# An antibody Fv against a winged helix-turn-helix regulator

The starting design was an antibody Fv modelled against a winged helix-turn-helix transcriptional regulator from the TACK group. All structures and changes in binding described here were computed, and none was measured experimentally.

Target sequence: MVKLNKTDEKIVNTLKEAKKALTLQELADLTGEPSKKIFRSLRKLFENEIVSTQARKYSLLFEDLKAIKTKLASKGEEPDV

Starting design: VH: QVQLVQSGAEVKKPGSSVKVSCKASGGSVDDYPISWVRQAPGQGLEWMGWILLIVDKTNYAQKFQGRVIITADESSNTAYMELNSLKSEDTAVYYCAKGPNFLDVPVSLVDPSQLEIWGQGTMVTVSS VL: DIVLTQTPLSLPVSLGDQASISCRSSQSLLDSNGITLLHWYLQKPGQSPKLLIYKVSNRFSGVPDRFSGSGSGTDFTLKISRVEAEDLGVYFCSQTTPKTPYTFGAGTKLELK

This is the structural model for those sequences.
Amino acid sequence: MVKLNKTDEKIVNTLKEAKKALTLQELADLTGEPSKKIFRSLRKLFENEIVSTQARKYSLLFEDLKAIKTKLASKGEEPDV
Amino acid sequence: QVQLVQSGAEVKKPGSSVKVSCKASGGSVDDYPISWVRQAPGQGLEWMGWILLIVDKTNYAQKFQGRVIITADESSNTAYMELNSLKSEDTAVYYCAKGPNFLDVPVSLVDPSQLEIWGQGTMVTVSS
Amino acid sequence: DIVLTQTPLSLPVSLGDQASISCRSSQSLLDSNGITLLHWYLQKPGQSPKLLIYKVSNRFSGVPDRFSGSGSGTDFTLKISRVEAEDLGVYFCSQTTPKTPYTFGAGTKLELK
Repeated sequence: MVKLNKTDEKIVNTLKEAKKALTLQELADLTGEPSKKIFRSLRKLFENEIVSTQARKYSLLFEDLKAIKTKLASKGEEPDV
Repeated sequence: QVQLVQSGAEVKKPGSSVKVSCKASGGSVDDYPISWVRQAPGQGLEWMGWILLIVDKTNYAQKFQGRVIITADESSNTAYMELNSLKSEDTAVYYCAKGPNFLDVPVSLVDPSQLEIWGQGTMVTVSS
Repeated sequence: DIVLTQTPLSLPVSLGDQASISCRSSQSLLDSNGITLLHWYLQKPGQSPKLLIYKVSNRFSGVPDRFSGSGSGTDFTLKISRVEAEDLGVYFCSQTTPKTPYTFGAGTKLELK
């Protein structure tokens, strides 16, 4: 089961509040986290289909953190097609 | 500014294993992918695999699958390539090489690209 | 596997000559973003390879501007406008296309006449 860590949640909340796509550097600046940590979190969120990327900007595929946690919980119970 | 310094030459018998080290300086080994490439005497270059330590992923050329193990240790800033069940055809110079820093590529890229800085090479001779 | 065919295999030159090396790939080298993943390396005698050109035409840091790369589709060219003694050695093209093993051309030896 994939669990969100503190940095993951910071990124999600920051993207929700911004209501637009942000770059990795903008996320690092807004969260106060190191760019390497942001990279690891963004890659995890991307691989789990939580964020999308275009032109090196990142945006949420879900409305908020609650919806994301619901997806991650159900993913552990349902088989992939 | 990044330098990759490899361990010294080795002479091995068929059936044994070799583990070559590649120590990074001027940066961290988890800042970029590390690939391993070999060159048999008088021949061209052959890619063996890469490691992306920051996300704990490896990728091996199918030819070496099952015989090669690529690892890295952040605390010693060193990558390793272990080749098992050595044959005389494995006699070659083995190179480590780094790809672009991960901050210079989008997170959606899963494969490293060009090999920017190469180690000095490690000669491995396999003879009976 | 993607095959890279270099021509010529040996290129004798005089210092100051222009040199041109060809690399042809057996298939497209595009990534999902439309970037062509074809690179050039120089291996001087007794040394490890060094990156010259990446992604067709981008010179790596420290590479003199007498080196230029070009090409599209499956046909690529490395040019040296005025060969210097330090340019002698073996030139390899290489590809890093996703979801395939990385491969190299057989090499082109640039040597004095």

Residues are numbered sequentially along each chain, without an antibody numbering scheme.

The design sat on the target through its heavy-chain loops. In CDR-H1, Asp30 formed salt bridges with target Lys36 and Arg40, and Asp31 also paired with Lys36. In CDR-H2, Ile54 and Val55 lay against the target helix carrying Phe39 and Arg43, while Lys57 paired with target Glu47. CDR-H3 spanned that helix and the neighbouring strands and loop, with its Val107 among target Phe39, Leu42, Arg43 and Tyr58.

Each variant was built on the best design so far, called the reference, and compared with it.

## CDR-H1 and the middle of CDR-H3

Heavy-chain Asp30His reduced predicted binding. The aspartate had paired with target Lys36 and Arg40, whereas the histidine variant could not be placed reliably. The bulkier ring may have suited this basic patch poorly, and the starting design remained the reference.

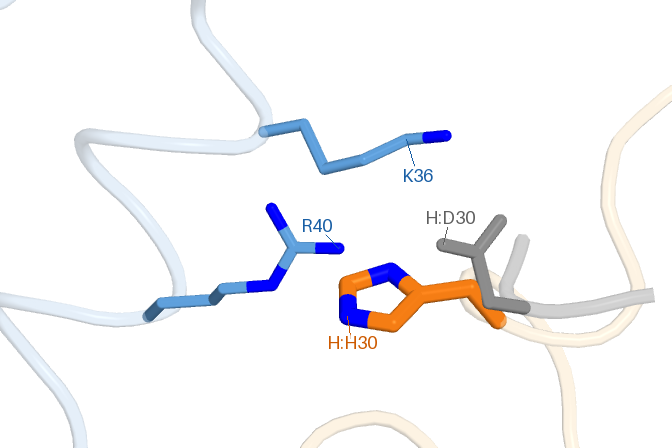
Heavy-chain Asp30His is laid onto the earlier pose, with the old side chain gray, the new one orange, and target Lys36 and Arg40 blue. Only one of the repeated predictions is pictured each time, with dashes for its possible hydrogen bonds; the description keeps to bonds found in a majority of the models.

Heavy-chain Pro106Asp greatly improved predicted binding and was carried forward. Proline had only grazed target Arg56 and Tyr58. Aspartate rested against target Thr53 and Arg56 and made hydrogen bonds to Thr53 and the Arg56 backbone, so its carboxylate probably satisfied donors that proline could not. Nearby, heavy-chain Val105 gained contact with target Phe39, while heavy-chain Leu103 left target Leu24.

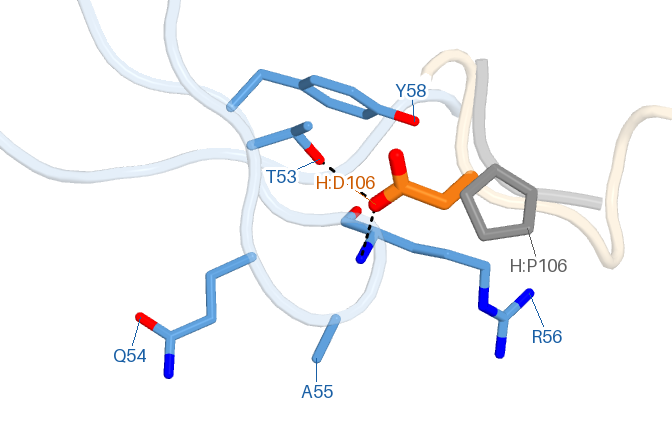
Heavy-chain Pro106Asp is shown with target Thr53, Arg56 and Tyr58.

## Along the target's basic helix

With heavy-chain Ile54Pro + Val107Ile, predicted binding was greatly reduced. Proline kept the backbone hydrogen bond to target Arg40 but lost the packing that Ile54 had made against target Lys36, Phe39 and Arg40. Ile107 kept the valine's contacts and added target Phe46. Heavy-chain Leu103 gained target Leu24 and Ser35, and heavy-chain Val105 lost Phe39. The missing packing at position 54 is a plausible cause, although the two mutations were not separated.

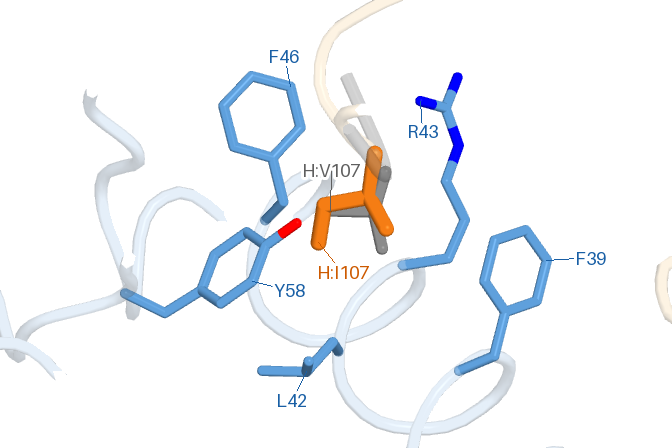
Heavy-chain Val107Ile is shown among target Phe39, Leu42, Arg43, Phe46 and Tyr58.

Heavy-chain Ile54Asp sharply reduced predicted binding and yielded no dependable pose. An acid might seem a natural partner for target Lys36 and Arg40, but both have long hydrocarbon stems, and the isoleucine had also covered target Phe39. This position apparently needed a nonpolar side chain able to reach across them.

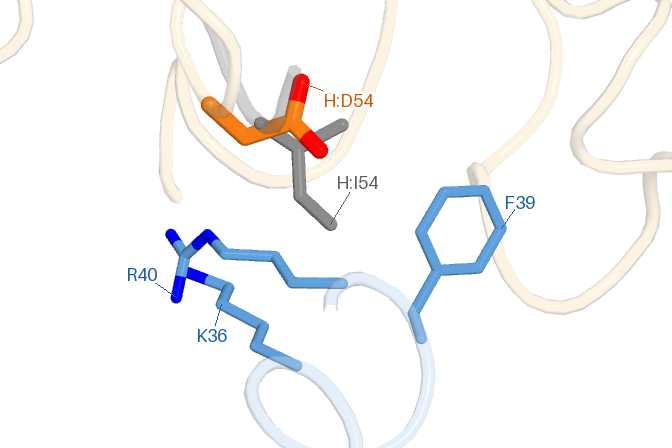
Heavy-chain Ile54Asp is laid onto the earlier pose beside target Lys36, Phe39 and Arg40.

Heavy-chain Asp30Thr left predicted binding essentially unchanged and was not adopted. The salt bridges to target Lys36 and Arg40 gave way to a hydrogen bond with Lys36. Charge therefore seemed dispensable here, provided a small polar group could still engage the lysine.

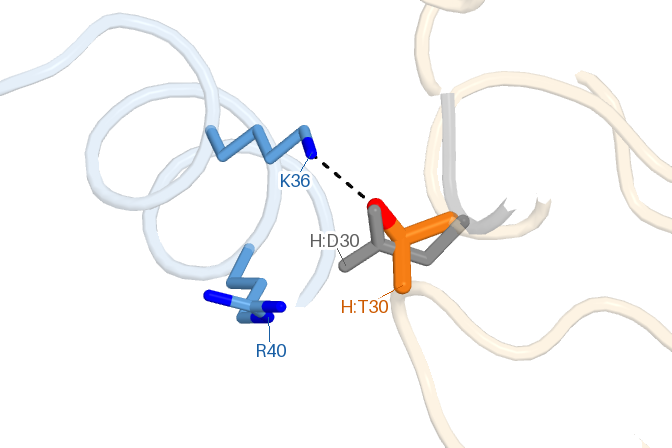
Heavy-chain Asp30Thr is shown with target Lys36 and Arg40.

Heavy-chain Asp31Arg reduced predicted binding. The salt bridge to target Lys36 disappeared, and arginine found no lasting partner. Heavy-chain Asp30 also lost its salt bridge to target Arg40, heavy-chain Ile54 its packing on that residue, and heavy-chain Val105 its contact with target Phe39. A positive charge facing the basic helix may have unsettled the surrounding interface.

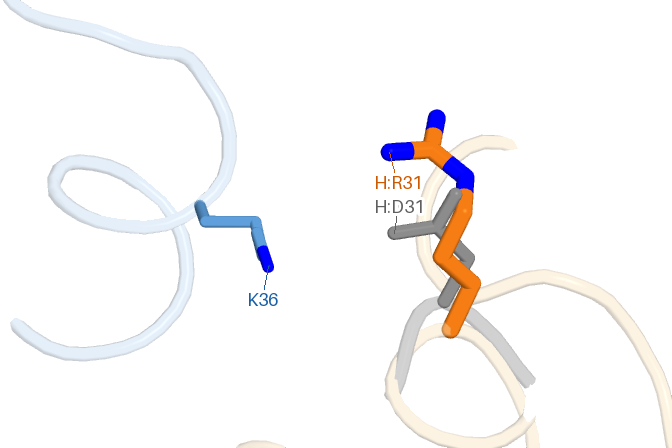
Heavy-chain Asp31Arg is shown beside target Lys36.

## CDR-H3 and its neighbouring loops

For heavy-chain Asp104Trp + Asp106Tyr, predicted binding was greatly reduced. Asp104 had only brushed target Arg56, whereas Asp106 had hydrogen-bonded to target Thr53 and the Arg56 backbone. Neither aromatic replacement could be positioned with confidence, and this pair alone could not show which one mattered.

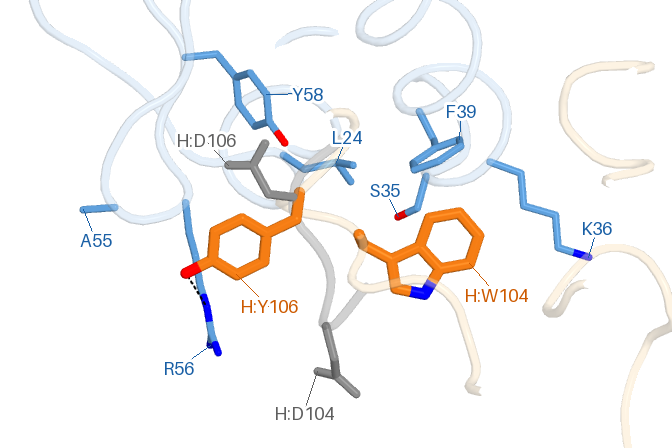
Heavy-chain Asp104Trp + Asp106Tyr is shown with target residues including Phe39, Ala55, Arg56 and Tyr58.

Heavy-chain Asp106Tyr on its own also greatly reduced predicted binding, again leaving the pose uncertain. The tryptophan was thus unnecessary for a large loss. Tyrosine was probably too large to reproduce the aspartate's hydrogen bonds to target Thr53 and Arg56.

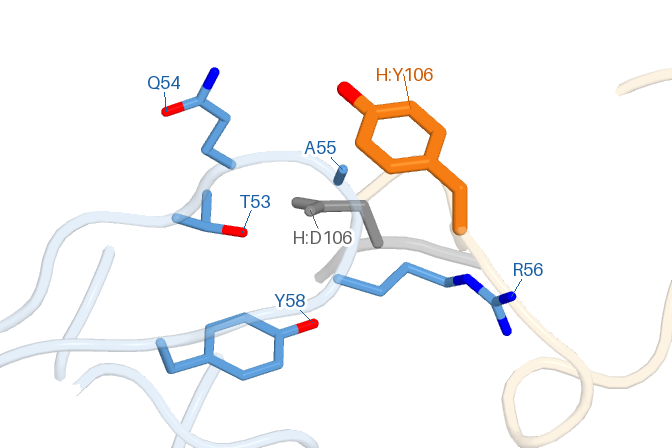
Heavy-chain Asp106Tyr is laid onto the earlier pose near target Thr53, Arg56 and Tyr58.

Heavy-chain Val105Ile + light-chain Gly34Ile improved predicted binding, and both mutations entered the reference. Ile105 lay against target Phe39 as valine had, while light-chain position 34, in CDR-L1, had no persistent target contact before or after. Heavy-chain Val107 gained target Phe46, and heavy-chain Val110 gained Phe39. CDR-H3 may have settled more closely over these rings, but neither mutation can be credited alone.

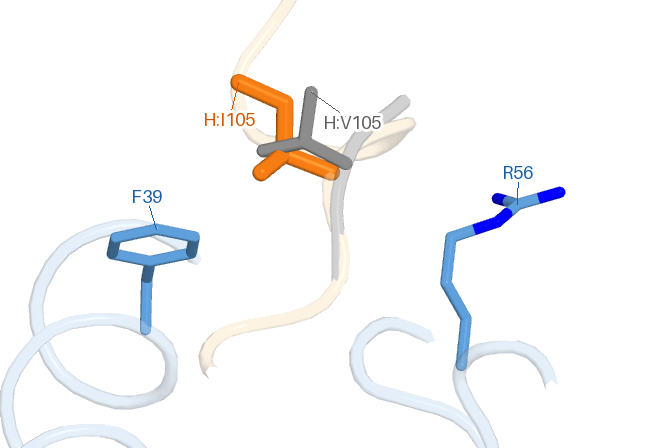
Heavy-chain Val105Ile is shown with target Phe39 and Arg56.

After heavy-chain Ser28Pro, predicted binding was about the same, and the reference stood. This CDR-H1 serine had scarcely reached target Lys36, and proline made no stable contact, consistent with a position at the edge of the interface.

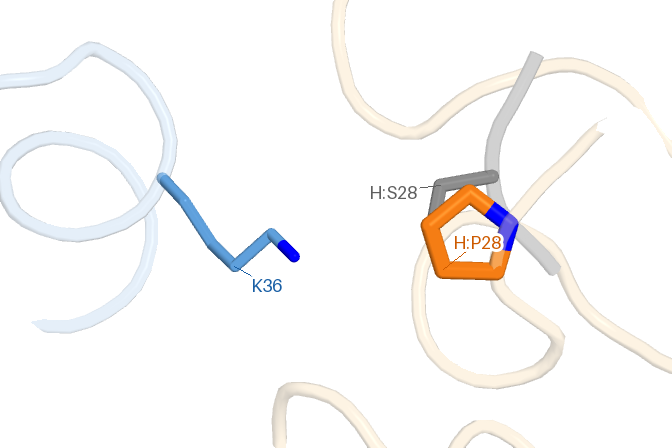
Heavy-chain Ser28Pro is shown near target Lys36.

Heavy-chain Ile105Tyr left predicted binding effectively unchanged, so isoleucine stayed. Both side chains rested on target Phe39. Heavy-chain Asp104 gained a backbone hydrogen bond to target Arg56, while heavy-chain Val110 lost contact with target Arg43. Position 105 seemed to have room for either an aliphatic or an aromatic group.

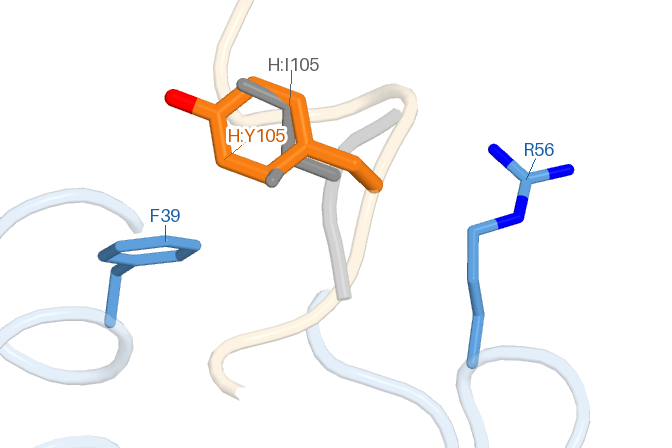
Heavy-chain Ile105Tyr is shown with target Phe39 and Arg56.

## CDR-H3 across the target's helices and strands

Heavy-chain Asp106Tyr + Val110Tyr strongly reduced predicted binding. Tyr106 touched target Ala55 and Arg56 without the aspartate's hydrogen bonds. Tyr110 met target Arg43 and Glu47, where valine had met Phe39 and Arg43. Backbone hydrogen bonds from heavy-chain Leu103 and Val107 were lost, and light-chain Lys55 came near the like-charged target Arg56. Since Asp106Tyr had already been costly alone, the effect of Val110Tyr remained unclear.

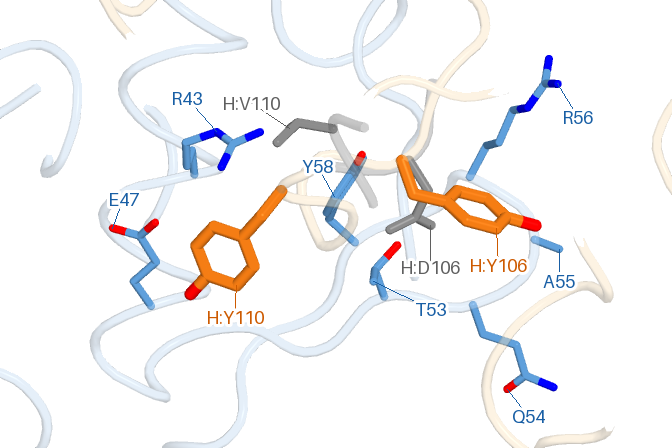
Heavy-chain Asp106Tyr + Val110Tyr is shown with target Arg43, Glu47, Thr53, Ala55 and Arg56.

With heavy-chain Ser108Leu, predicted binding was reduced. Leucine kept the serine's contact with target Phe46 and also reached target Thr53. The contacts do not explain the loss, a reminder that touching more of the target need not help.

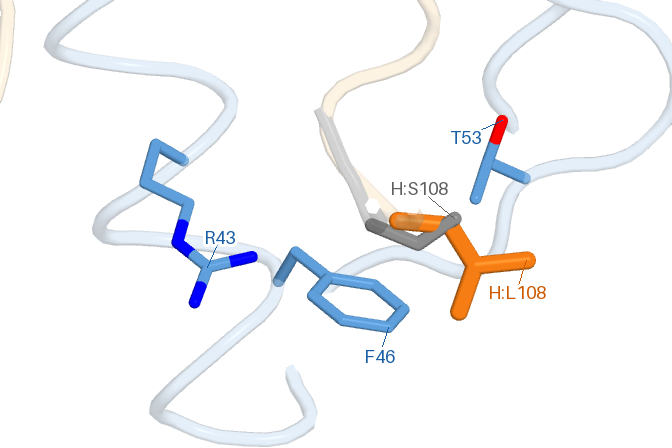
Heavy-chain Ser108Leu is shown with target Arg43, Phe46 and Thr53.

Heavy-chain Leu103Glu improved predicted binding and became part of the reference. Glutamate kept the backbone hydrogen bond to target Arg56 and added packing against target Leu24. Heavy-chain Val55 and Leu109 gained contact with target Arg43, while heavy-chain Val110 withdrew from Phe39 and Arg43. The glutamate formed no salt bridge, so the benefit may have come from this repacking.

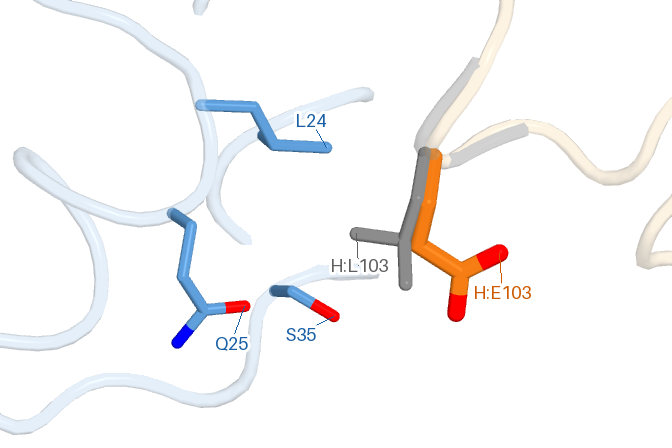
Heavy-chain Leu103Glu is shown with target Leu24, Gln25 and Ser35.

Heavy-chain Phe102Met + Asp106Gly reduced predicted binding by a wide margin. Methionine kept the ring's contacts with target Ser35, Lys36 and Phe39 but missed Leu24. Glycine lost the aspartate's hydrogen bonds and only skimmed target Phe39 and Tyr58. Target Arg56 lost its hydrogen bond with heavy-chain Glu103, traded a salt bridge with heavy-chain Asp104 for a backbone hydrogen bond, and lay near light-chain Lys55. Removing Asp106 probably mattered, though the methionine may have contributed.

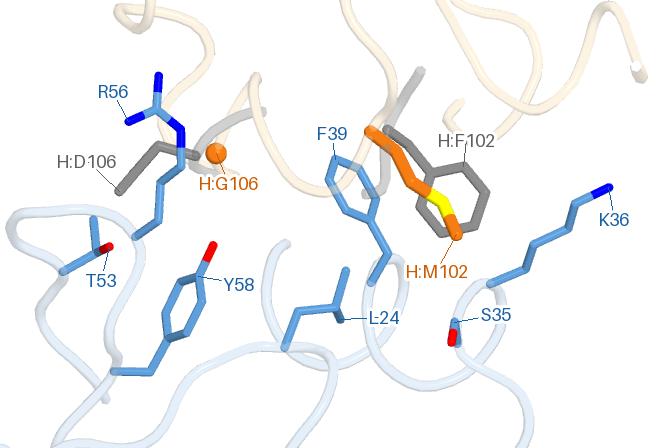
Heavy-chain Phe102Met + Asp106Gly is shown with target Leu24, Ser35, Lys36, Phe39, Thr53 and Arg56.

Heavy-chain Asp111Gly left predicted binding practically unchanged and was not kept. Neither residue held a contact with the target. Heavy-chain Val110 replaced Leu109 against target Arg43, apparently an even exchange.

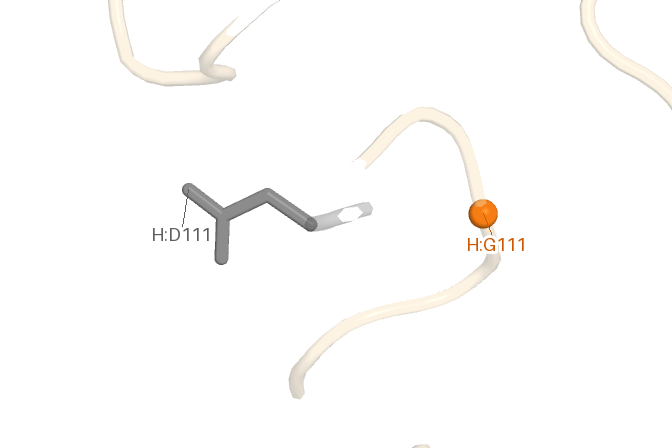
Heavy-chain Asp111Gly is shown with the old binder laid onto the new pose and no target residue close enough to draw.

## The whole interface

The best design carried heavy-chain Leu103Glu + Val105Ile + Pro106Asp and light-chain Gly34Ile. Its predicted binding was greatly improved over the start, and its interface was modelled with confidence. In this complex, light-chain Ile34 rested against target Gln54.

Final design: VH: QVQLVQSGAEVKKPGSSVKVSCKASGGSVDDYPISWVRQAPGQGLEWMGWILLIVDKTNYAQKFQGRVIITADESSNTAYMELNSLKSEDTAVYYCAKGPNFEDIDVSLVDPSQLEIWGQGTMVTVSS VL: DIVLTQTPLSLPVSLGDQASISCRSSQSLLDSNIITLLHWYLQKPGQSPKLLIYKVSNRFSGVPDRFSGSGSGTDFTLKISRVEAEDLGVYFCSQTTPKTPYTFGAGTKLELK

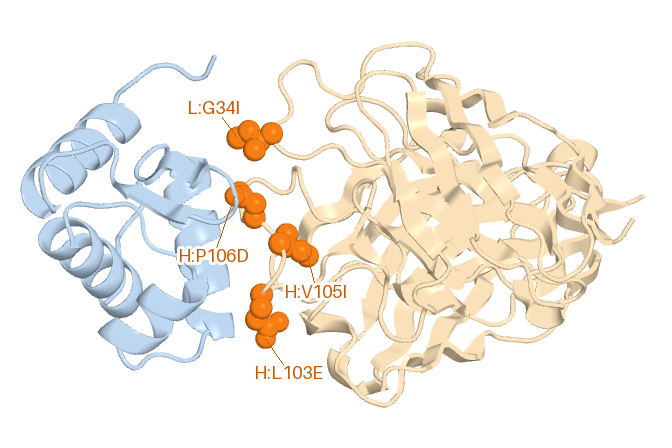
The final complex is shown with the target pale blue, the binder pale orange, and side chains that differ from the start as orange spheres.

The predictions favored, above all, aspartate at heavy-chain position 106, where a short acidic side chain could hydrogen-bond to target Thr53 and the Arg56 backbone. They also favored nonpolar cover around target Phe39, supplied by heavy-chain Ile54, Phe102, Ile105 and Val107, with tyrosine tolerated at 105. At the margins of the heavy-chain interface, they preferred glutamate to leucine at 103, an acid at 31 facing target Lys36, and a small acidic or polar residue at 30.

In the heavy chain, the predictions disfavored tyrosine at 106, aspartate at 54, arginine at 31, histidine at 30 and leucine at 108. Proline at 54 and glycine at 106 also look best avoided, although each was tried only alongside another mutation.